Engineer: The target is a DUF3223 domain-containing protein from Micrococcales, possibly just one domain of it: MSITINDESFPSQKAARARAGEILHRHPLMEPITGPDLDFVLALFLQHPRAHQKAGTGLRHFVVGNSLHGPVLNFFVVRTDGTYDDFSIKQCVAAAACNTDTKELR

The starting nanobody, numbered sequentially along its chain, is: QVQLVESGGGLVQPGGSLRLSCAASRSLSDFFRMGWYRQAPGKERESVASHWSNDEITYADSVKGRFTISRDNAKNTVYLQMNSLKPEDTAVYYCTTVDRVLLGRSWGQGTQVTVSS

Folding the sequences together gives this model.
């Protein structure tokens, strides 16, 4: 089953998570993500089951940061009011896999 | 809901220029991203240029130096200036937005750009 994120198809959830992991490791911590990777991170975030709750007052930018529970990197959404929340890559990818039929535009 | 109306497409010879416009029915400050995608026959749709809410701009490698995205906040309009056009740029060009709060992606109906001798 293929999974589409940012108009790119992945053969598995593992492959999609690997792409997100590459992005996590190439951005400076706690700085706004910019450049071509931002398209992917936004598309990934929009797949999250609780994206609306996590967006809060509205999207300001995304950062890479350390998890509060260990040395693991994670994405964070930063809101227009300056608050922030993390979002799970695994949950985003799993949701994208469930919604593949509604996300393909072929 | 937002309505996006593209204009400015057409037929042009290689090396020519076109300027695409996208008029939005709401303030551009409502959007986290506003930009242009394109889809050529038989190919996947691809991002061309994006204007982000923090005024950062991103371009696909294939158009850097030739295309310029800009906006006029007073007119709620985003532009794509396309110079030095090549046959490979032939595609339907779509204006697209992501709302900062509602998170919905919206798309225009598209405008055809054809570059041929």
């Amino acid at each position: 089953m293929s999974i589409t994120i940012n108009d790119e198809s992945f053969p598995s959830q593992k492959a999609a998570r690997a792409r997100a992991g590459e992005i996590l490791h190439r951005h400076p911590l706690m700085e706004p993500i910019t450049g071509p990777d931002l398209d992917f991170v936004l598309a990934l975030f929009l797949q999250h089951p609780r994206a609306h709750q996590k967006a809060g007052t509205g999207l300001r930018h995304f950062v890479v940061g350390n998890s509060l529970h260990g040395p693991v990197l994670n994405f964070f959404v930063v809101r227009t009011d300056g608050t922030y929340d993390d979002f799970s890559i695994k949950q985003c990818v799993a949701a994208a896999a469930c919604n593949t039929d509604t996300k393909e535009l072929r | 809901q937002v309505q996006l109306v593209e204009s400015g497409g057409g037929l042009v010879q290689p090396g020519g220029s076109l300027r695409l416009s996208c008029a939005a029915s709401r303030s551009l400050s409502d959007f986290f991203r506003m930009g242009w995608y394109r889809q050529a026959p038989g190919k996947e749709r691809e991002s061309v240029a994006s204007h982000w809410s923090n005024d950062e701009i991103t371009y696909a490698d294939s158009v850097k130096g030739r295309f310029t995205i800009s906006r006029d906040n007073a007119k709620n309009t985003v532009y794509l200036q396309m110079n030095s056009l090549k046959p490979e740029d032939t595609a339907v060009y779509y204006c697209t937005t992501v709302d900062r709060v509602l998170l919905g992606r919206s798309w225009g109906q598209g405008t055809q750009v054809t570059v041929s001798s």

Analyst: Every structure and outcome here is a computed prediction, not a laboratory measurement.

Engineer: The first candidate has F32T and L103T. The binder's F32, in CDR1, touches target L42, L59, H61 and F62. Its L103, in CDR3, touches target F45, L46, A51, H52, A55 and L59. Is predicted binding impaired?

Analyst: Yes, severely, so the starting design remains the baseline. No reliable placement emerges. Threonine is probably too small and polar for these largely hydrophobic patches, though either mutation could be responsible.

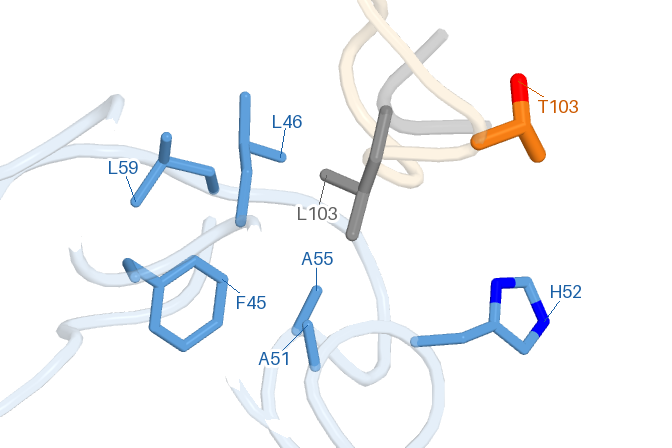
L103T with target F45, L46, H52 and L59; in close-ups the old side chain is gray, the new one orange and target residues blue. Throughout, dashed lines are the polar contacts of just the one model drawn; a bond that most other predictions lack is treated as absent in the text.

Engineer: Next come W52T and L103Q. The binder's W52, in CDR2, rests against target L38, D39 and L42, while L103 has the same patch as before. Do they loosen the modelled hold?

Analyst: Yes, it loosens, and neither is kept. T52 only grazes target L38, and Q103 finds no lasting contact. Lost hydrophobic burial is the likely cost, but I can't divide it between them.

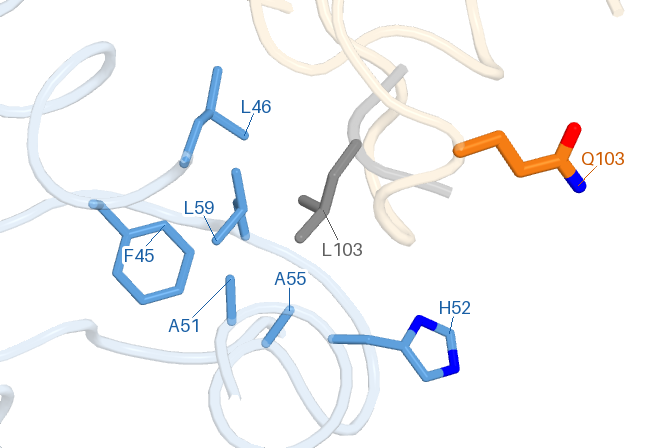
L103Q with target F45, L46, H52 and L59.

Engineer: Would F32E with V98A outcompete the baseline? F32 lies in its patch around target L59, and the binder's V98, in CDR3, touches target L42 and L46.

Analyst: No, it is predicted to lose badly, with no dependable binding position. Burying glutamate among leucines would be costly, and alanine covers less than valine, so both may contribute.

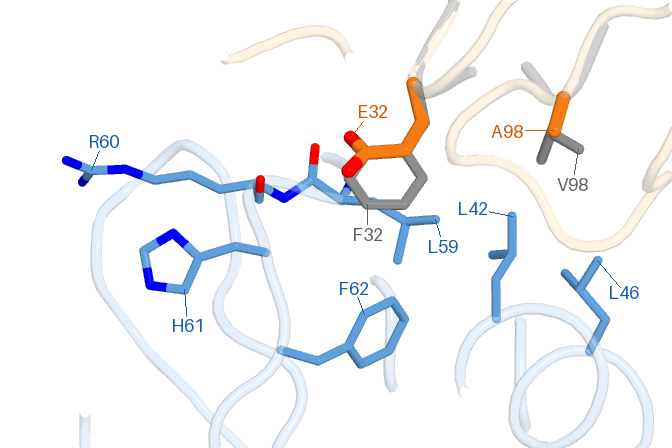
F32E and V98A laid onto the earlier design's pose, with target L42, L46, L59 and F62.

Engineer: The binder's R33, in CDR1, forms a salt bridge with target D39 and touches L42. Its T58, in CDR2, sits against target G35. Are R33Y and T58N likely to strengthen binding?

Analyst: Yes, the prediction improves, and this becomes the baseline. Y33 gives up the salt bridge but keeps target L42, while N58 adds a hydrogen bond to the backbone of target G35. That bond may help, as may a ring beside the leucine, but neither mutation is tested alone.

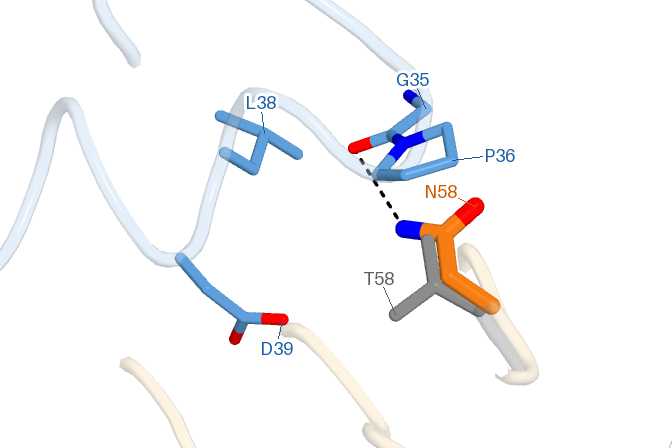
T58N with target G35, P36, L38 and D39.

Engineer: Do N58D and R100Y tend to improve or spoil modelled binding? N58 has that bond to target G35. The binder's R100, in CDR3, touches target G58, L59 and T80 and hydrogen-bonds to the L59 backbone.

Analyst: They spoil it badly and are dropped. The complex is too uncertain to read contacts from. Aspartate loses the amide's hydrogen-bond donor and brings negative charge near target D39, which might explain it, although tyrosine could also fit poorly.

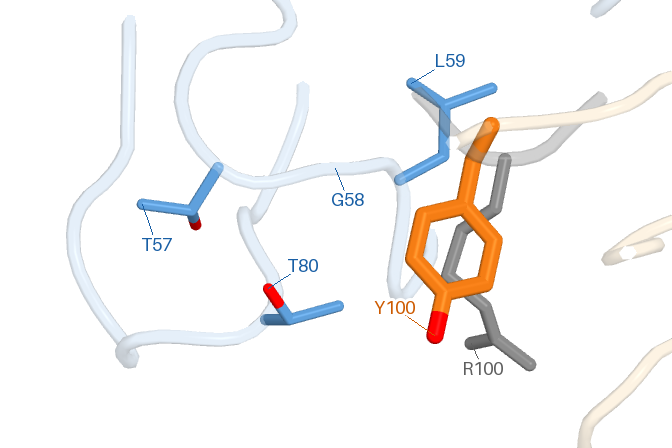
R100Y laid onto the earlier design's pose, with target T57, G58, L59 and T80.

Engineer: F32 now touches target L42, L59, R60, H61 and F62, and Y33 touches target L42. Is predicted binding impaired by F32S with Y33W?

Analyst: Yes, heavily, so the baseline stands. The binder has no trustworthy position on the target. Serine presumably leaves the phenyl ring's space empty, and any effect of tryptophan can't be separated from that.

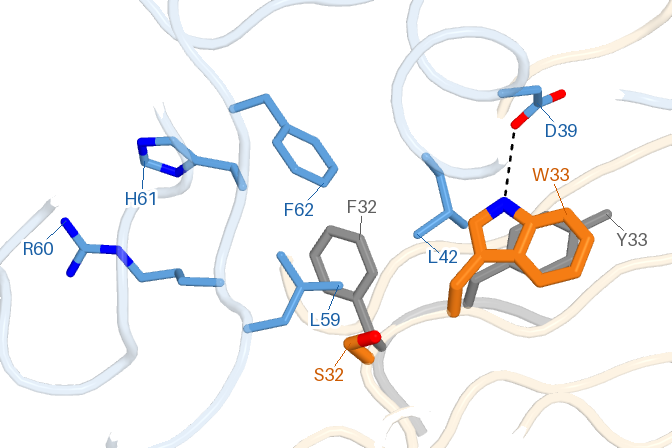
F32S and Y33W with target D39, L42, L59 and F62.

Engineer: Does R100H alone reduce the computed hold? Arginine still has its contacts with target G58, L59 and T80.

Analyst: No, the hold is about the same, and R100 stays. Histidine loses the close packing but retains the hydrogen bonding to the target's L59 backbone. This suggests that main-chain pairing matters more here than arginine's charge.

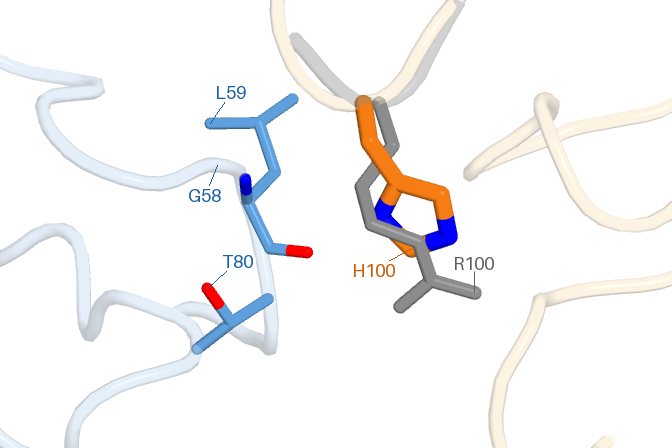
R100H with target G58, L59 and T80.

Engineer: The binder's E56, in CDR2, touches target T34 and hydrogen-bonds to the G35 backbone. Would E56R outcompete the baseline?

Analyst: No, it is predicted to lose, so E56 stays. Arginine lies against target P32 and T34 but lacks the G35 bond. Glutamate can accept a hydrogen bond from a backbone NH and arginine's side chain cannot, which may be the difference.

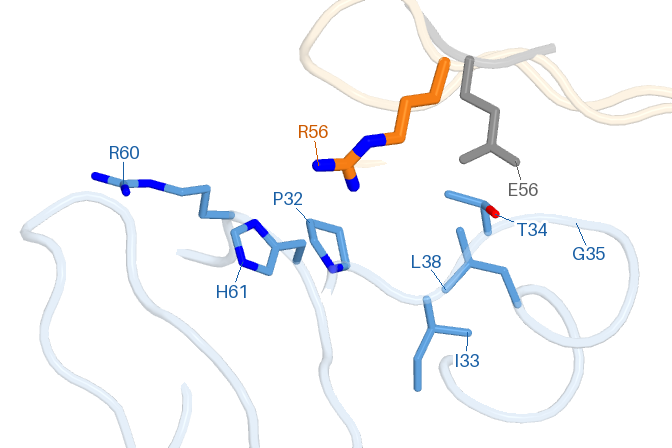
E56R with target P32, T34, G35 and R60.

Engineer: Are F32V and E56D likely to strengthen binding? The old residues cover the target's L42, L59 and R60 to F62 patch and its T34–G35 loop, respectively.

Analyst: No, predicted binding is much weaker, and both are discarded. V32 reaches only target L59, and D56 has no stable partner. Hydrophobicity and charge are preserved, so insufficient reach at one or both positions is the likely problem.

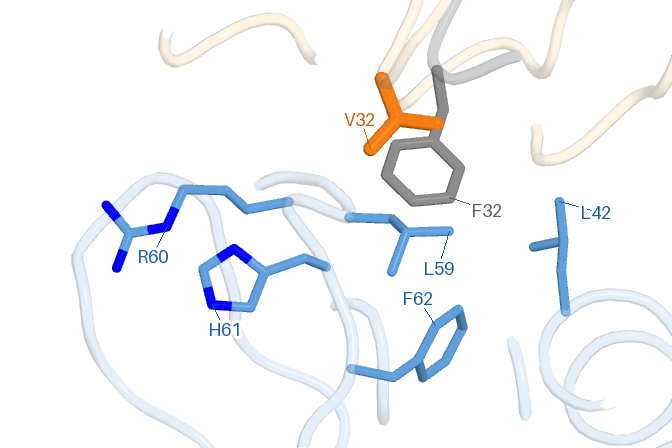
F32V with target L42, L59, R60, H61 and F62.

Engineer: Does W52Y tend to improve or spoil modelled binding? The tryptophan still lies against target L38, D39 and L42.

Analyst: It improves it, giving a new baseline. Y52 keeps target L38 and hydrogen-bonds to D39, including its backbone. The binder's S50 also gains a bond to D39. Tyrosine probably suits this mixed stretch of helix by offering a ring for the leucine and a hydroxyl for the aspartate.

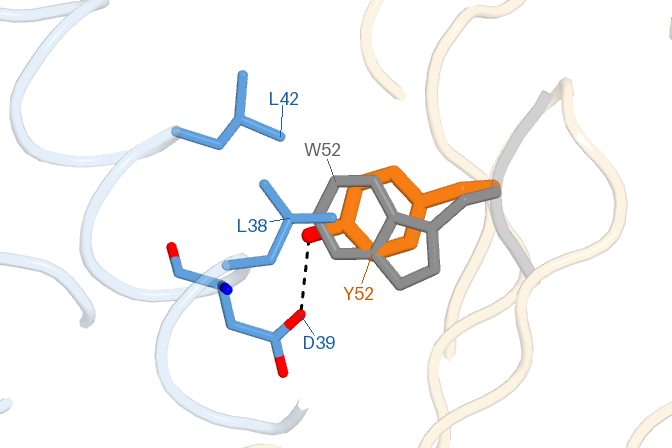
W52Y with target L38, D39 and L42.

Engineer: In CDR3, the binder's D99 has no persistent target contact, and L102 hydrogen-bonds through its backbone to target H52. Is predicted binding impaired by D99N and L102T?

Analyst: Not at all; it is enhanced, and both join the baseline. N99 still has no regular partner, and T102 only brushes target H52. The binder's E56 gains target L38, while its Y37 loses target N6. These contacts don't explain the gain, and neither mutation can take sole credit.

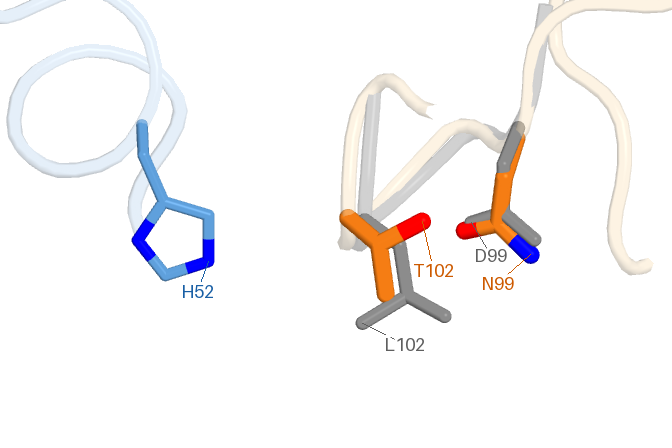
L102T and D99N with target H52.

Engineer: F32 now touches target L42, L59 and F62, and L103 touches target F45, L46, A51, A55 and L59. Do F32N and L103F loosen the modelled hold?

Analyst: Yes, drastically, so neither carries forward. No credible arrangement of the complex appears. Asparagine is probably a poor partner for hydrophobic residues, and phenylalanine may be too bulky for the leucine's site.

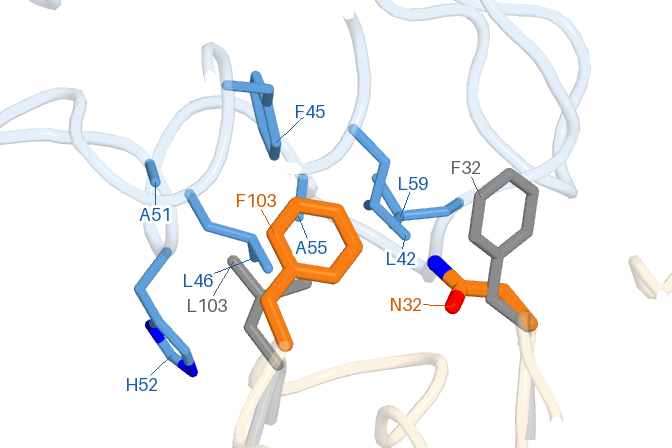
L103F and F32N laid onto the earlier design's pose, with target L42, F45, L46 and L59.

Engineer: Would N58K outcompete the baseline? The asparagine sits against target G35 and bonds to its backbone.

Analyst: No, it is predicted to lose by a wide margin, and N58 stays. Lysine shifts to target P36 and D39, forming a salt bridge with D39. The G35 bond disappears, as do the binder's S50 bond to D39 and its E56 contact with target L38. The salt bridge seems a poor trade for that network.

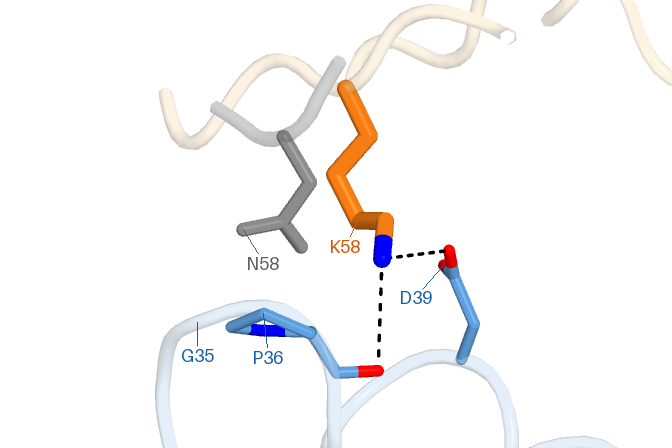
N58K with target G35, P36 and D39.

Engineer: Y52 touches target L38 and L42 and bonds to D39, while V98 touches target L46. Are Y52A and V98I likely to strengthen binding?

Analyst: No, they are predicted to weaken it greatly, leaving the baseline unchanged. A52 hardly reaches target L38, and I98 only skims target L42 and L46. Alanine may leave a gap, or isoleucine may sit awkwardly; the pair doesn't tell us which.

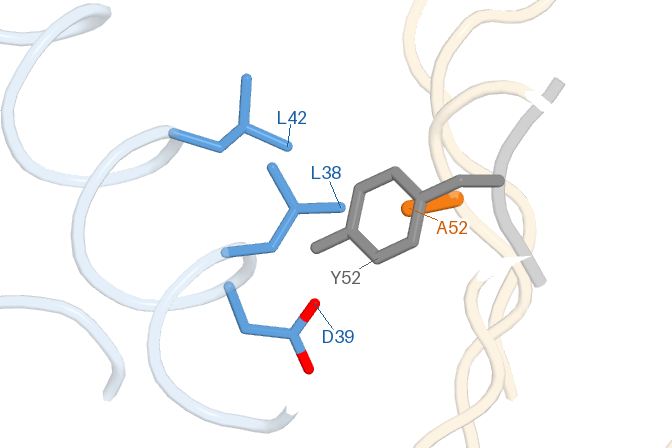
Y52A with target L38, D39 and L42.

Engineer: Do R100Q and T102V tend to improve or spoil modelled binding? R100 bonds to the target's L59 backbone and touches T80, and T102 just brushes target H52.

Analyst: They seem to do neither and aren't adopted. Q100 keeps the backbone pairing and touches target G58, L59 and T80, while V102 bonds through its backbone to target H52. As with histidine, arginine looks dispensable when the pairing survives.

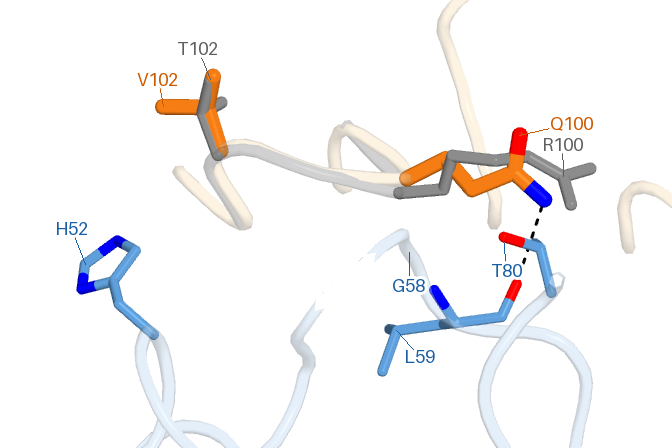
R100Q and T102V with target H52, G58, L59 and T80.

Engineer: Is predicted binding impaired by Y52V alone? Tyrosine has its contacts with target L38, D39 and L42.

Analyst: No, it is preserved, though without a gain Y52 stays. Valine touches only target L38. The binder's S50 loses its bond to target D39, but Y33 picks one up, which may compensate. So the ring at 52 appears optional, and the earlier losses with threonine and alanine may owe something to their accompanying mutations.

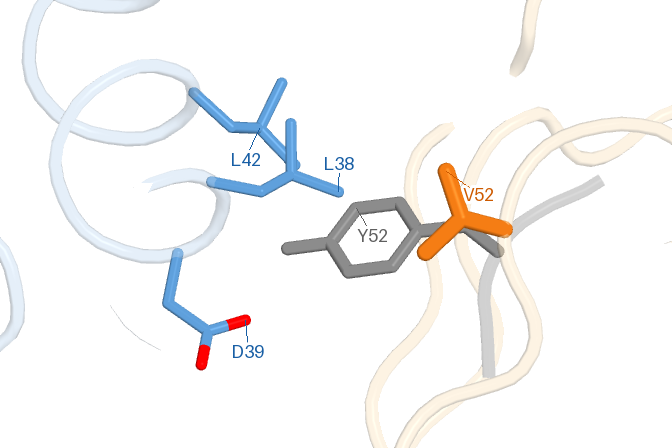
Y52V with target L38, D39 and L42.

Engineer: Do Y33K and L103F reduce the computed hold? Y33 touches target L42, and L103 sits among target F45, L46, A51, A55 and L59.

Analyst: Yes, sharply, and both are dropped. K33 keeps target L42 and forms a salt bridge with D39, while F103 keeps the leucine's partners and adds target H52. Yet the binder loses its R45 salt bridge to target D7, its S50 bond to D39 and its V98 contact with L46. The bulkier ring may displace the binder, or lysine may disturb the bonding around D39.

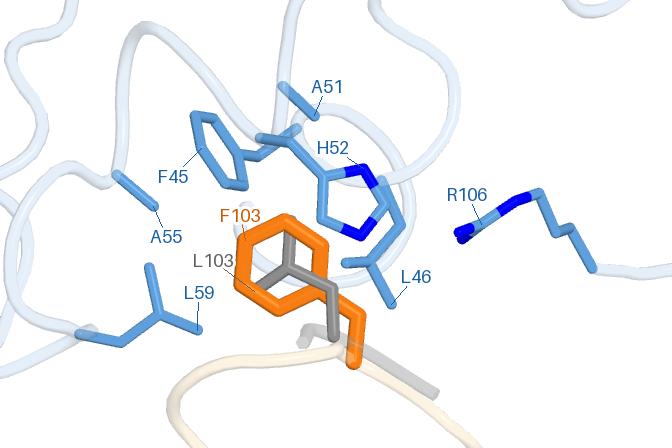
L103F with target F45, L46, A51, H52, A55 and L59.

Engineer: Which design comes out best overall?

Analyst: The one carrying R33Y, W52Y, T58N, D99N and L102T. It is predicted to bind far better than the start, with a confidently modelled interface: QVQLVESGGGLVQPGGSLRLSCAASRSLSDFFYMGWYRQAPGKERESVASHYSNDEINYADSVKGRFTISRDNAKNTVYLQMNSLKPEDTAVYYCTTVNRVTLGRSWGQGTQVTVSS

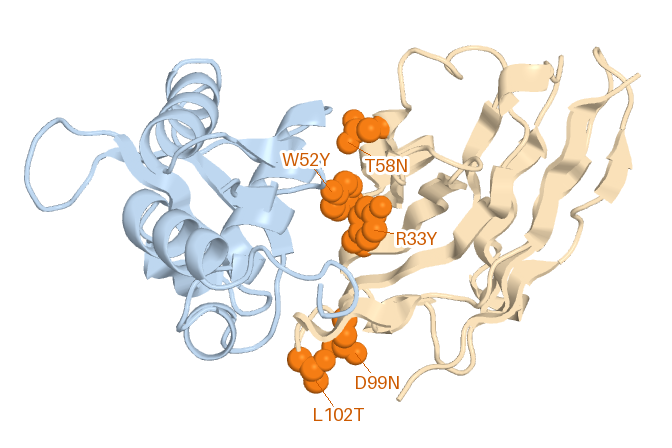
The final complex, with the target pale blue, the binder pale orange and side chains that differ from the start as orange spheres.

Engineer: What does this target want from a binder?

Analyst: The predictions favor hydrophobic cover, with the binder's F32 against target L42, L59 and F62, its L103 among F45, L46, A51, A55 and L59, and its V98 against L46. Every candidate changing one of these fares worse, although each carries a second mutation.

Around that core, they favor binder Y33 beside target L42, with E56 and N58 hydrogen-bonding to the target's G35 backbone. Binder position 52 takes tyrosine or valine against target L38, with a neutral hydrogen-bond partner available for D39. Position 100 accepts arginine, histidine or glutamine, each pairing with the target's L59 backbone. The framework's R45 supplies a salt bridge to target D7, and N99 with T102 is favored for unclear reasons.

The predictions argue against small or polar residues at 32, polar or bulkier ones at 103, and long positive side chains at 56 or 58. They also give no reason to chase a salt bridge to target D39 at the expense of the surrounding hydrogen bonds.